# Mutating a minibinder against the methyltransferase PhcB

The target is the S-adenosyl-L-methionine (SAM)-dependent methyltransferase PhcB from Betaproteobacteria.

Target sequence: MMHTGISAPSPWVARWAHLLRPGARVLDLACGSGRHAAWLAARGHAVLAVDRDAEAIAGLPAGVTGRVADLEQGAWPLAGEAPFDAIVVTNYLHRPLWPHLAAALAPGGVWIYETFAAGNETVGKPSRPDFLLRPGELLEVARQYGLRVVAYEDGLVEVPKTAFMQRICAVREAAAGADAPAPARYRLDA

Starting binder sequence: MDELLEKLIKFLDKNNYDYVIKVTKPITAAQYDYVRKSLRYSDDDDDDDFVDFFSGGFKARLRKSKKGKKTRRFSSSEDGIYYSGGLESFEELE

The two are predicted to dock like this:
């Protein structure tokens, strides 16, 4: 079942998926083929997958809710949605969305984000600064929106192809502030 | 032609890319997403630049199309199946 008909997720998504509660509501933003949405739905999560490409959305497997939307024009298309227990973004950067994504993350929610970073212009596409994270940028975004950083990477990968990437796993903690008895402890080993 | 490759070619045509693609096996969703997401950032482009992808049994060279008629081809050889639209071969694009 798990192997047949479902492509492997990114290793980053697979590594941090254990932080999601059972039956989590998940957003797969700019989902492309929907491989992360399909993988997470097979694990019992309720996934909403969003992409501007209607054919990509039409091809999603049963069990994934698809939505065609242009995330870069007009109002935030998901304003009417209940908050998400996890938001997954891979290989996509549109900075004006960050306040909307932060607001859409439920208490206890997990933000799993990875995309191209500065340096990638020397090895491929995307190459324009607008499409590349600046050094440390996902750390600053997590700090700006009050998210607890669980894991962060910023560097060069060579497999499957040379690319500069930044990756983060961060949590909006449900019990925060002076009343919290002890800091939450997140398992780093799945 | 496998379903994901057909979707990739439709995406390339819709976004005005010329291509030459060689495959030795069905492409994966990761390969499809890698190409598609590497290209999609707005319609901002450097239409003089080739974009190359090389991963396992999948090889592609892409470039923004110039206006004009586009010829599609399909062929088989000992080393794989080739699909092209607007580009003739990997070498003519040196």

All structures and effects on binding described here are computed, and none is measured in an experiment.

## Ser38 to Met

Changing the binder's Ser38 to Met is predicted to diminish binding. The serine, in helix 2, only brushes the target's Phe116, Lys125 and Pro126, and with methionine the binder cannot be placed reliably. The longer side chain may lack room, and the starting design stays.

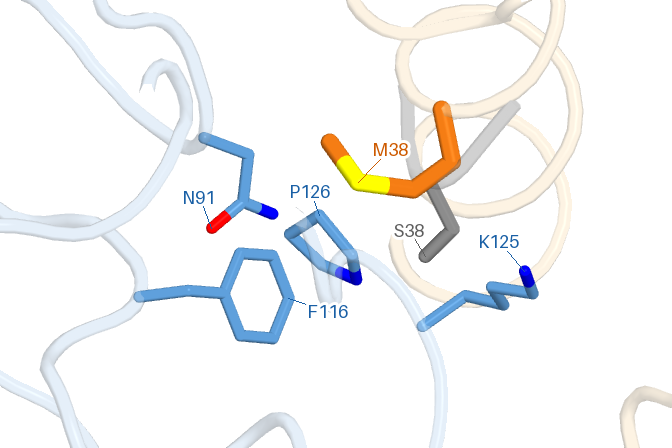
Ser38 to Met, with the old side chain in gray, the new one in orange and target residues Asn91, Phe116, Lys125 and Pro126 in blue. In every panel, a dashed line is a polar contact in that particular model; the text goes by what most predictions agree on, which may be fewer bonds.

## Lys10 to Asn

Lys10 to Asn, in helix 1, leaves predicted binding about the same. Neither side chain makes a lasting contact with the target, which probably explains why the charge matters little. Lys10 is retained.

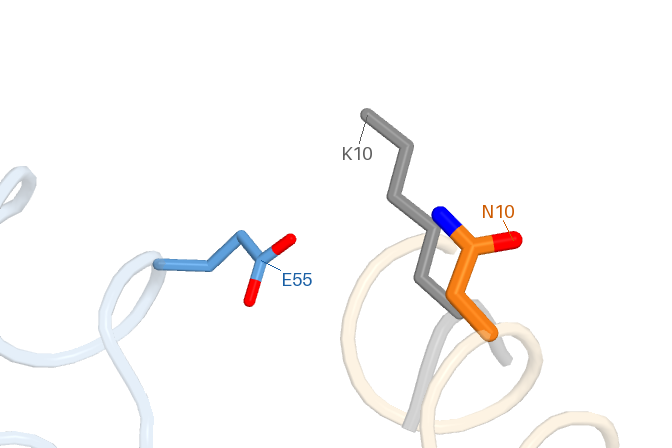
Lys10 to Asn, shown with the target's Glu55.

## Tyr41 to Ile

The next candidate changes Tyr41 to Ile in helix 2, with no clear effect on predicted binding. Tyrosine rests against the target's Tyr92 and Phe131, whereas isoleucine merely grazes its Arg52. The contacts do not explain why the lost packing costs so little. Tyr41 stays.

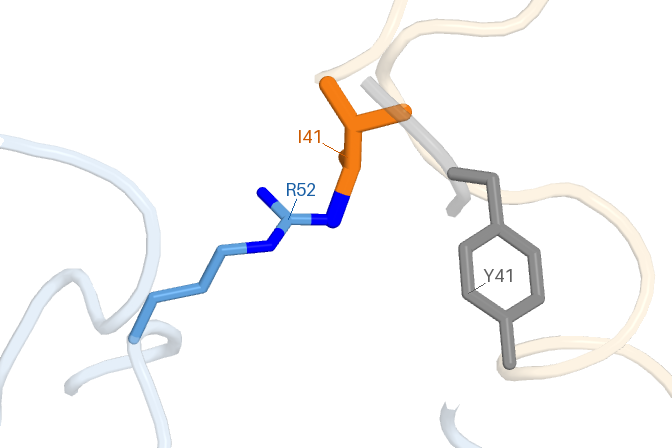
Tyr41 to Ile beside target Arg52, with the old binder overlaid on the new pose.

## Arg40 to Met

Arg40 to Met, also in helix 2, is predicted to boost binding. Arginine lies against target Tyr92, while methionine packs against target Arg52 and Asp53 and hydrogen-bonds to Arg52 through its own backbone. The binder shifts, and its Tyr34 gains a hydrogen bond to the backbone of target Lys125. Its Tyr41 now meets target Ala30 and hydrogen-bonds to target Asp51.

A neutral, flexible side chain plausibly sits more easily beside the positive Arg52 than another arginine would. This candidate becomes the best design so far.

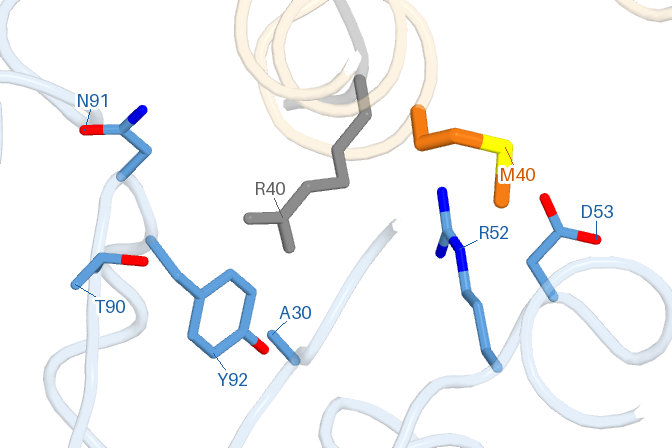
Arg40 to Met among target residues including Arg52, Asp53 and Tyr92.

## Asp45 to Glu

Predicted binding holds steady when the loop residue Asp45 is changed to Glu. The mutation lengthens the side chain and keeps its charge, but neither version engages the target consistently. It is not carried forward.

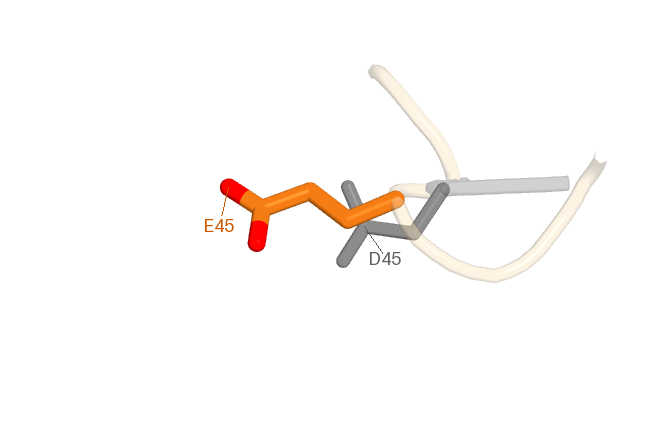
Asp45 to Glu, with no target residue near enough to draw.

## Tyr34 to Phe

Mutating Tyr34 to Phe in helix 2 is expected to diminish binding. The ring still lies against target Phe116 and Lys161, but the hydrogen bond to the backbone of target Lys125 disappears with the hydroxyl. Binder Val51 also loses contact with Lys125, while binder Ser55 picks up target Pro160. A looser hold around Lys125 may account for the decline, and Tyr34 is kept.

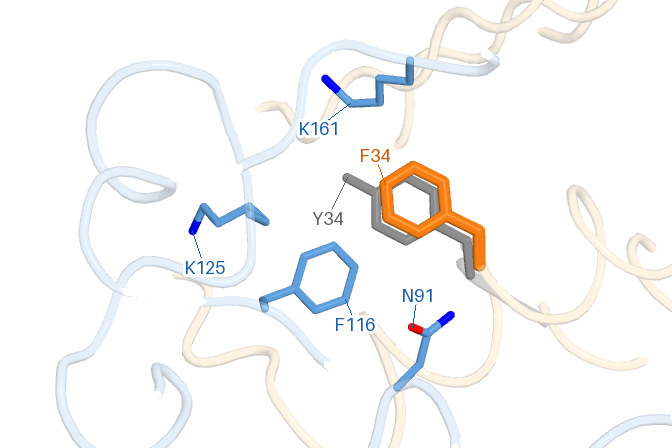
Tyr34 to Phe with the target's Asn91, Phe116, Lys125 and Lys161.

## Phe11 to Leu and Tyr41 to Phe

Together, Phe11 to Leu and Tyr41 to Phe are predicted to diminish binding sharply. In the best design so far, Phe11 of helix 1 just reaches target Asp53. Tyr41 nestles against the target's Ala30, Arg52 and Tyr92, with hydrogen bonds to its Asp51 and Arg52 backbone. The double mutant has no dependable pose and is dropped. Losing the tyrosine hydroxyl is a plausible cause, but this candidate cannot separate the two mutations.

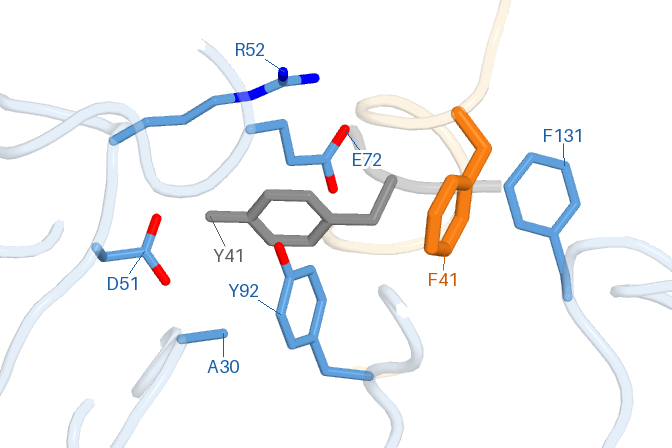
Tyr41 to Phe, with the variant placed on the earlier pose near target Ala30, Asp51, Arg52 and Tyr92.

## Phe11 to Leu

On its own, Phe11 to Leu is predicted to diminish binding, so it is set aside. Both side chains skim target Asp53, and binder Arg36 gains packing against target Gly32, leaving the decline unexplained. The pair fares worse than this single mutation, which suggests that removing the Tyr41 hydroxyl adds harm once Met40 is present.

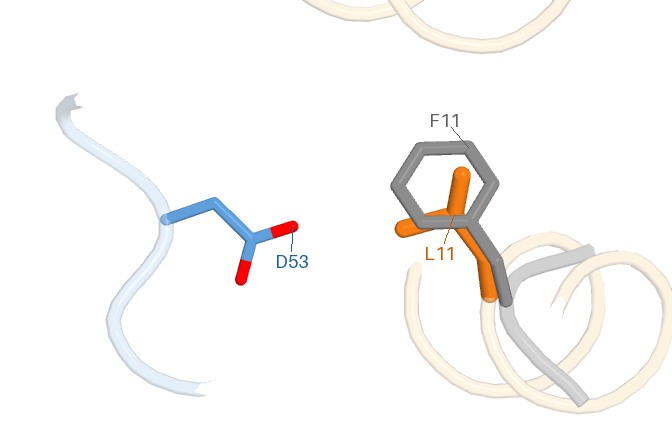
Phe11 to Leu next to the target's Asp53.

## Asp33 to Gln

Asp33 to Gln, in helix 2, is predicted to diminish binding greatly. Aspartate forms a salt bridge with target Arg35 and sits against target Ser33, hydrogen-bonding to its side chain and backbone. With glutamine, the binder's position becomes uncertain. A longer, uncharged side chain probably cannot reproduce this compact network, and Asp33 remains.

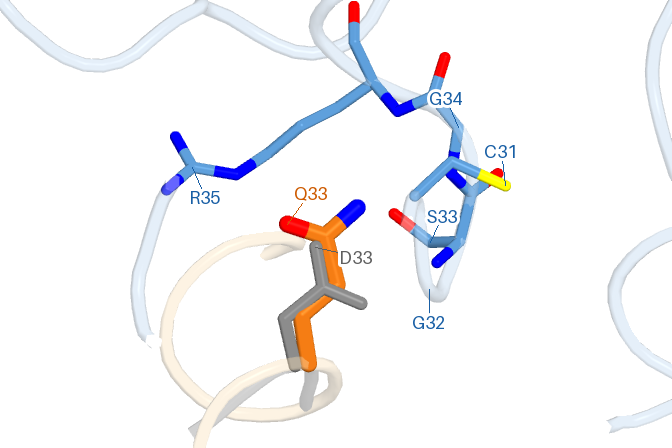
Asp33 to Gln, with the variant superimposed on the earlier pose beside target Cys31 through Arg35.

## Asp49 to Tyr and Val51 to Phe

A pair of strand 2 mutations, Asp49 to Tyr and Val51 to Phe, is predicted to boost binding. Packing against target Lys125 passes from position 51 to position 49, as neither the old Asp49 nor the new Phe51 has a steady partner on the target. Elsewhere, binder Lys14 gains a salt bridge with target Glu55, binder Tyr41 packs against target Asp51, and binder Asp44 hydrogen-bonds to target Ser127.

An aromatic ring may suit the hydrocarbon stretch of the lysine, though neither mutation can be credited alone. Both enter the best design so far.

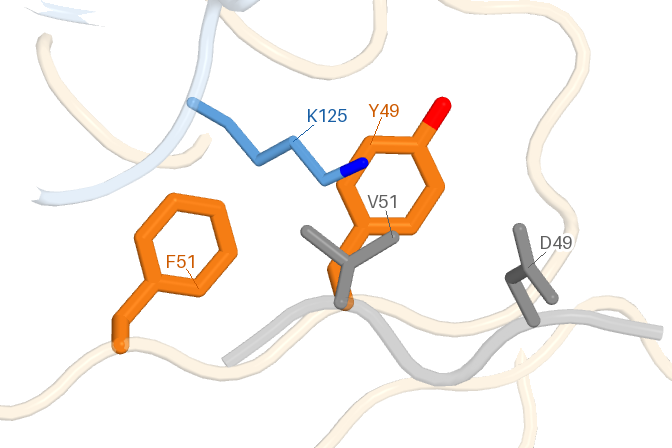
Asp49 to Tyr and Val51 to Phe near target Lys125, with the old binder overlaid on the new pose.

## Gln31 to Phe and Tyr41 to Arg

Combining Gln31 to Phe with Tyr41 to Arg in helix 2 is predicted to diminish binding severely. Phe31 settles against target Pro160, which glutamine only brushes. Arg41 reaches the target's Glu72 through a salt bridge, its Leu93 backbone through a hydrogen bond, and its Tyr92 and Phe131 through packing. However, the tyrosine's contacts with target Ala30, Asp51 and Arg52 vanish.

Binder Ser42 also leaves target Pro126 and Phe131, and binder Asp44 loses a salt bridge with target Lys125. These losses seem to outweigh the gains, although each mutation's share is unknown. Neither is kept.

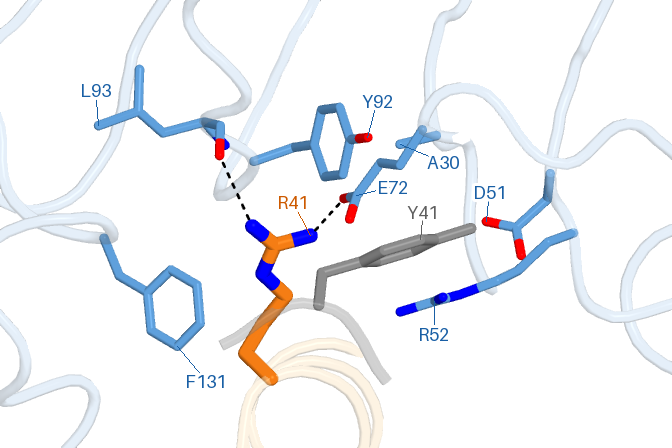
Tyr41 to Arg among target residues including Asp51, Arg52, Glu72, Tyr92 and Phe131.

## Ser42 to Ile

In the loop after helix 2, Ser42 to Ile is computed to diminish binding. Isoleucine keeps the serine's contacts with target Pro126 and Phe131 and adds target Phe116. Yet binder Tyr34 loses its hydrogen bond to target Lys125, and binder Arg36 loses its salt bridge with target Asp51 and its packing against target Asp53. The branched side chain may push the helix out of place, and Ser42 stays.

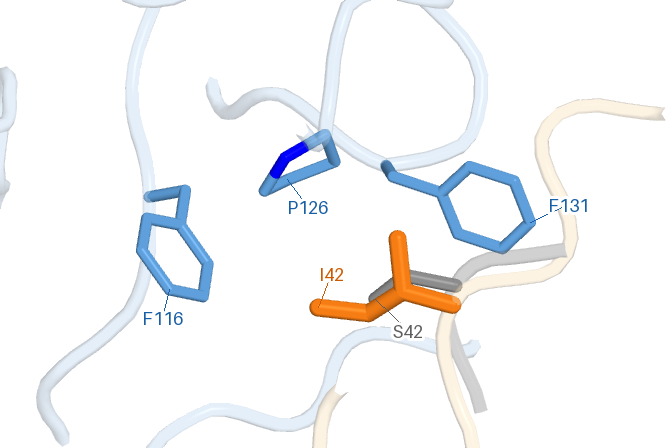
Ser42 to Ile with the target's Phe116, Pro126 and Phe131.

## Lys37 to Phe

The candidate carrying Lys37 to Phe is predicted to diminish binding by a wide margin. From helix 2, lysine lies along target Asn91 and hydrogen-bonds to the backbones of target Ala30 and Thr90, as well as the Thr90 side chain. A bulky phenyl ring cannot donate such bonds, which may be why no trustworthy pose emerges. Lys37 is retained.

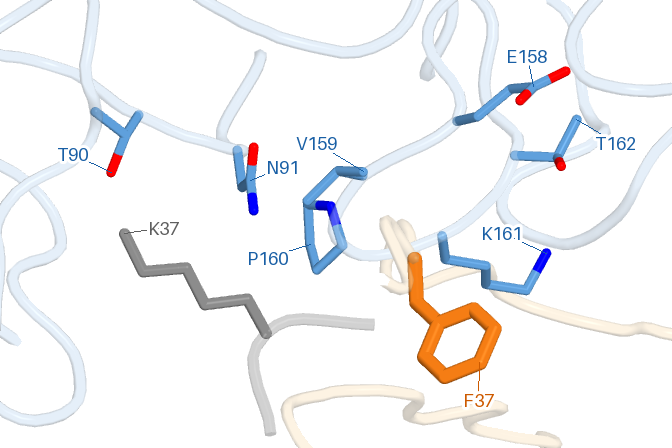
Lys37 to Phe, with the variant set on the earlier pose among target residues including Thr90, Asn91 and Lys161.

## Tyr34 to Phe alongside Tyr49 and Phe51

Repeated in the best design so far, Tyr34 to Phe leaves predicted binding essentially unchanged. The hydrogen bond to target Lys125 is lost again, while the ring keeps target Phe116 and Lys161 and adds target Ala163. This time no other contact is lost, so binder Tyr49 may hold Lys125 well enough to make the hydroxyl dispensable. With no gain, Tyr34 stays.

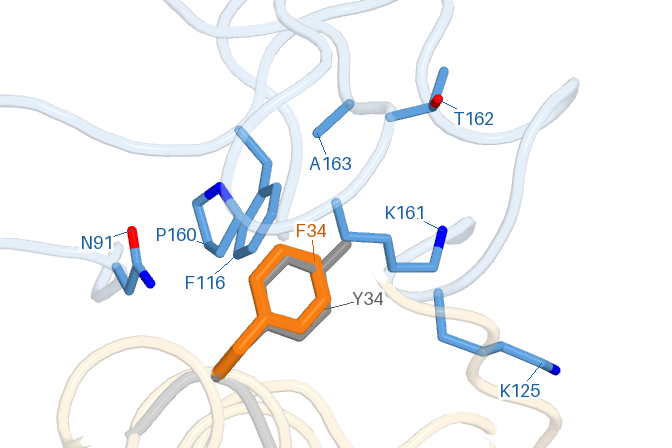
Tyr34 to Phe among target residues including Phe116, Lys125, Lys161 and Ala163.

## Arg36 to Tyr

Changing Arg36 to Tyr in helix 2 is predicted to boost binding. Arginine forms salt bridges with target Asp51 and Asp53. Tyrosine packs against both, extends to target Gly32 and hydrogen-bonds to Asp51. Salt bridges carry a cost in stripping water from charges, so broader packing with a hydrogen bond may be the better trade here. Tyr36 joins the best design so far.

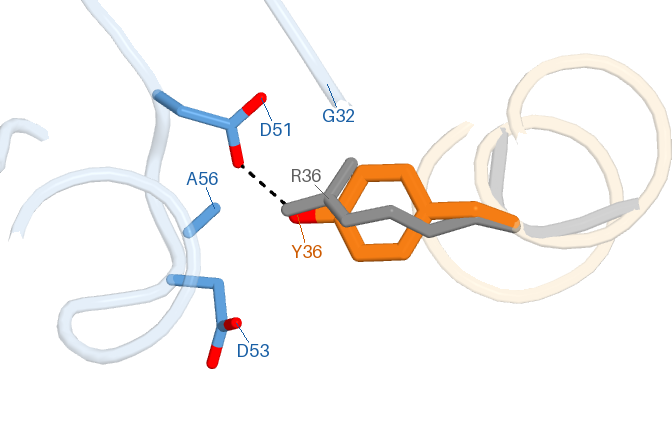
Arg36 to Tyr with the target's Gly32, Asp51, Asp53 and Ala56.

## Asp45 to Gln

Asp45 to Gln makes little difference to predicted binding. By now the loop aspartate forms a salt bridge with target Arg128, whereas glutamine finds no stable partner. That bridge apparently contributes little, and the mutation is not adopted.

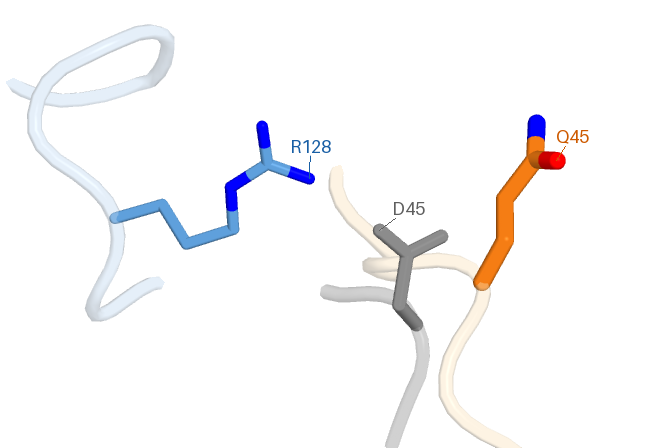
Asp45 to Gln beside the target's Arg128.

## The final design and what the target favors

The best design overall carries Arg36 to Tyr, Arg40 to Met, Asp49 to Tyr and Val51 to Phe. Together they are predicted to boost binding greatly over the start, and the interface is modelled with confidence.

Final binder sequence: MDELLEKLIKFLDKNNYDYVIKVTKPITAAQYDYVYKSLMYSDDDDDDYFFDFFSGGFKARLRKSKKGKKTRRFSSSEDGIYYSGGLESFEELE

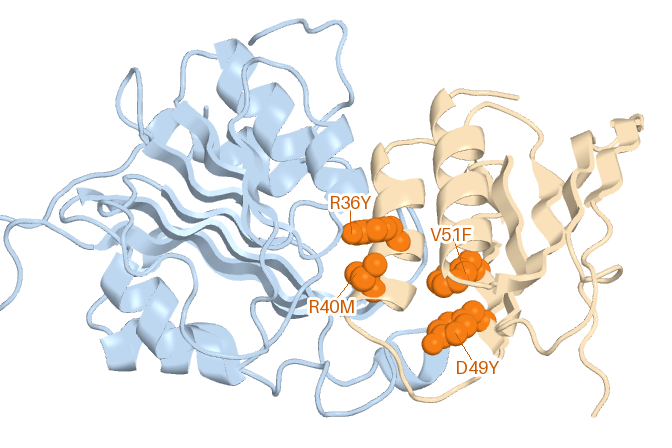
The whole final complex, with the target in pale blue, the binder in pale orange and side chains that differ from the start as orange spheres.

Helix 2 of the binder carries most of the interface. The predictions favor a short acid at position 33 for target Ser33 and Arg35, and a lysine at 37 to donate hydrogen bonds to target Ala30 and Thr90. Around the target's charged Asp51, Arg52 and Asp53, they favor neutral side chains that pack well: tyrosine at 36, methionine at 40 and, once that methionine is present, tyrosine at 41.

An aromatic ring at binder position 34 fits against target Phe116 and Lys161, with the value of its hydroxyl depending on context. Near target Lys125, the binder's Tyr49 and Phe51 are favored as a pair.

The predictions argue against bulky replacements for the binder's Ser38 and Ser42, against leucine at 11, and against giving up the polar networks of Asp33 and Lys37. The mutations tried at positions 10 and 45 offer no predicted benefit.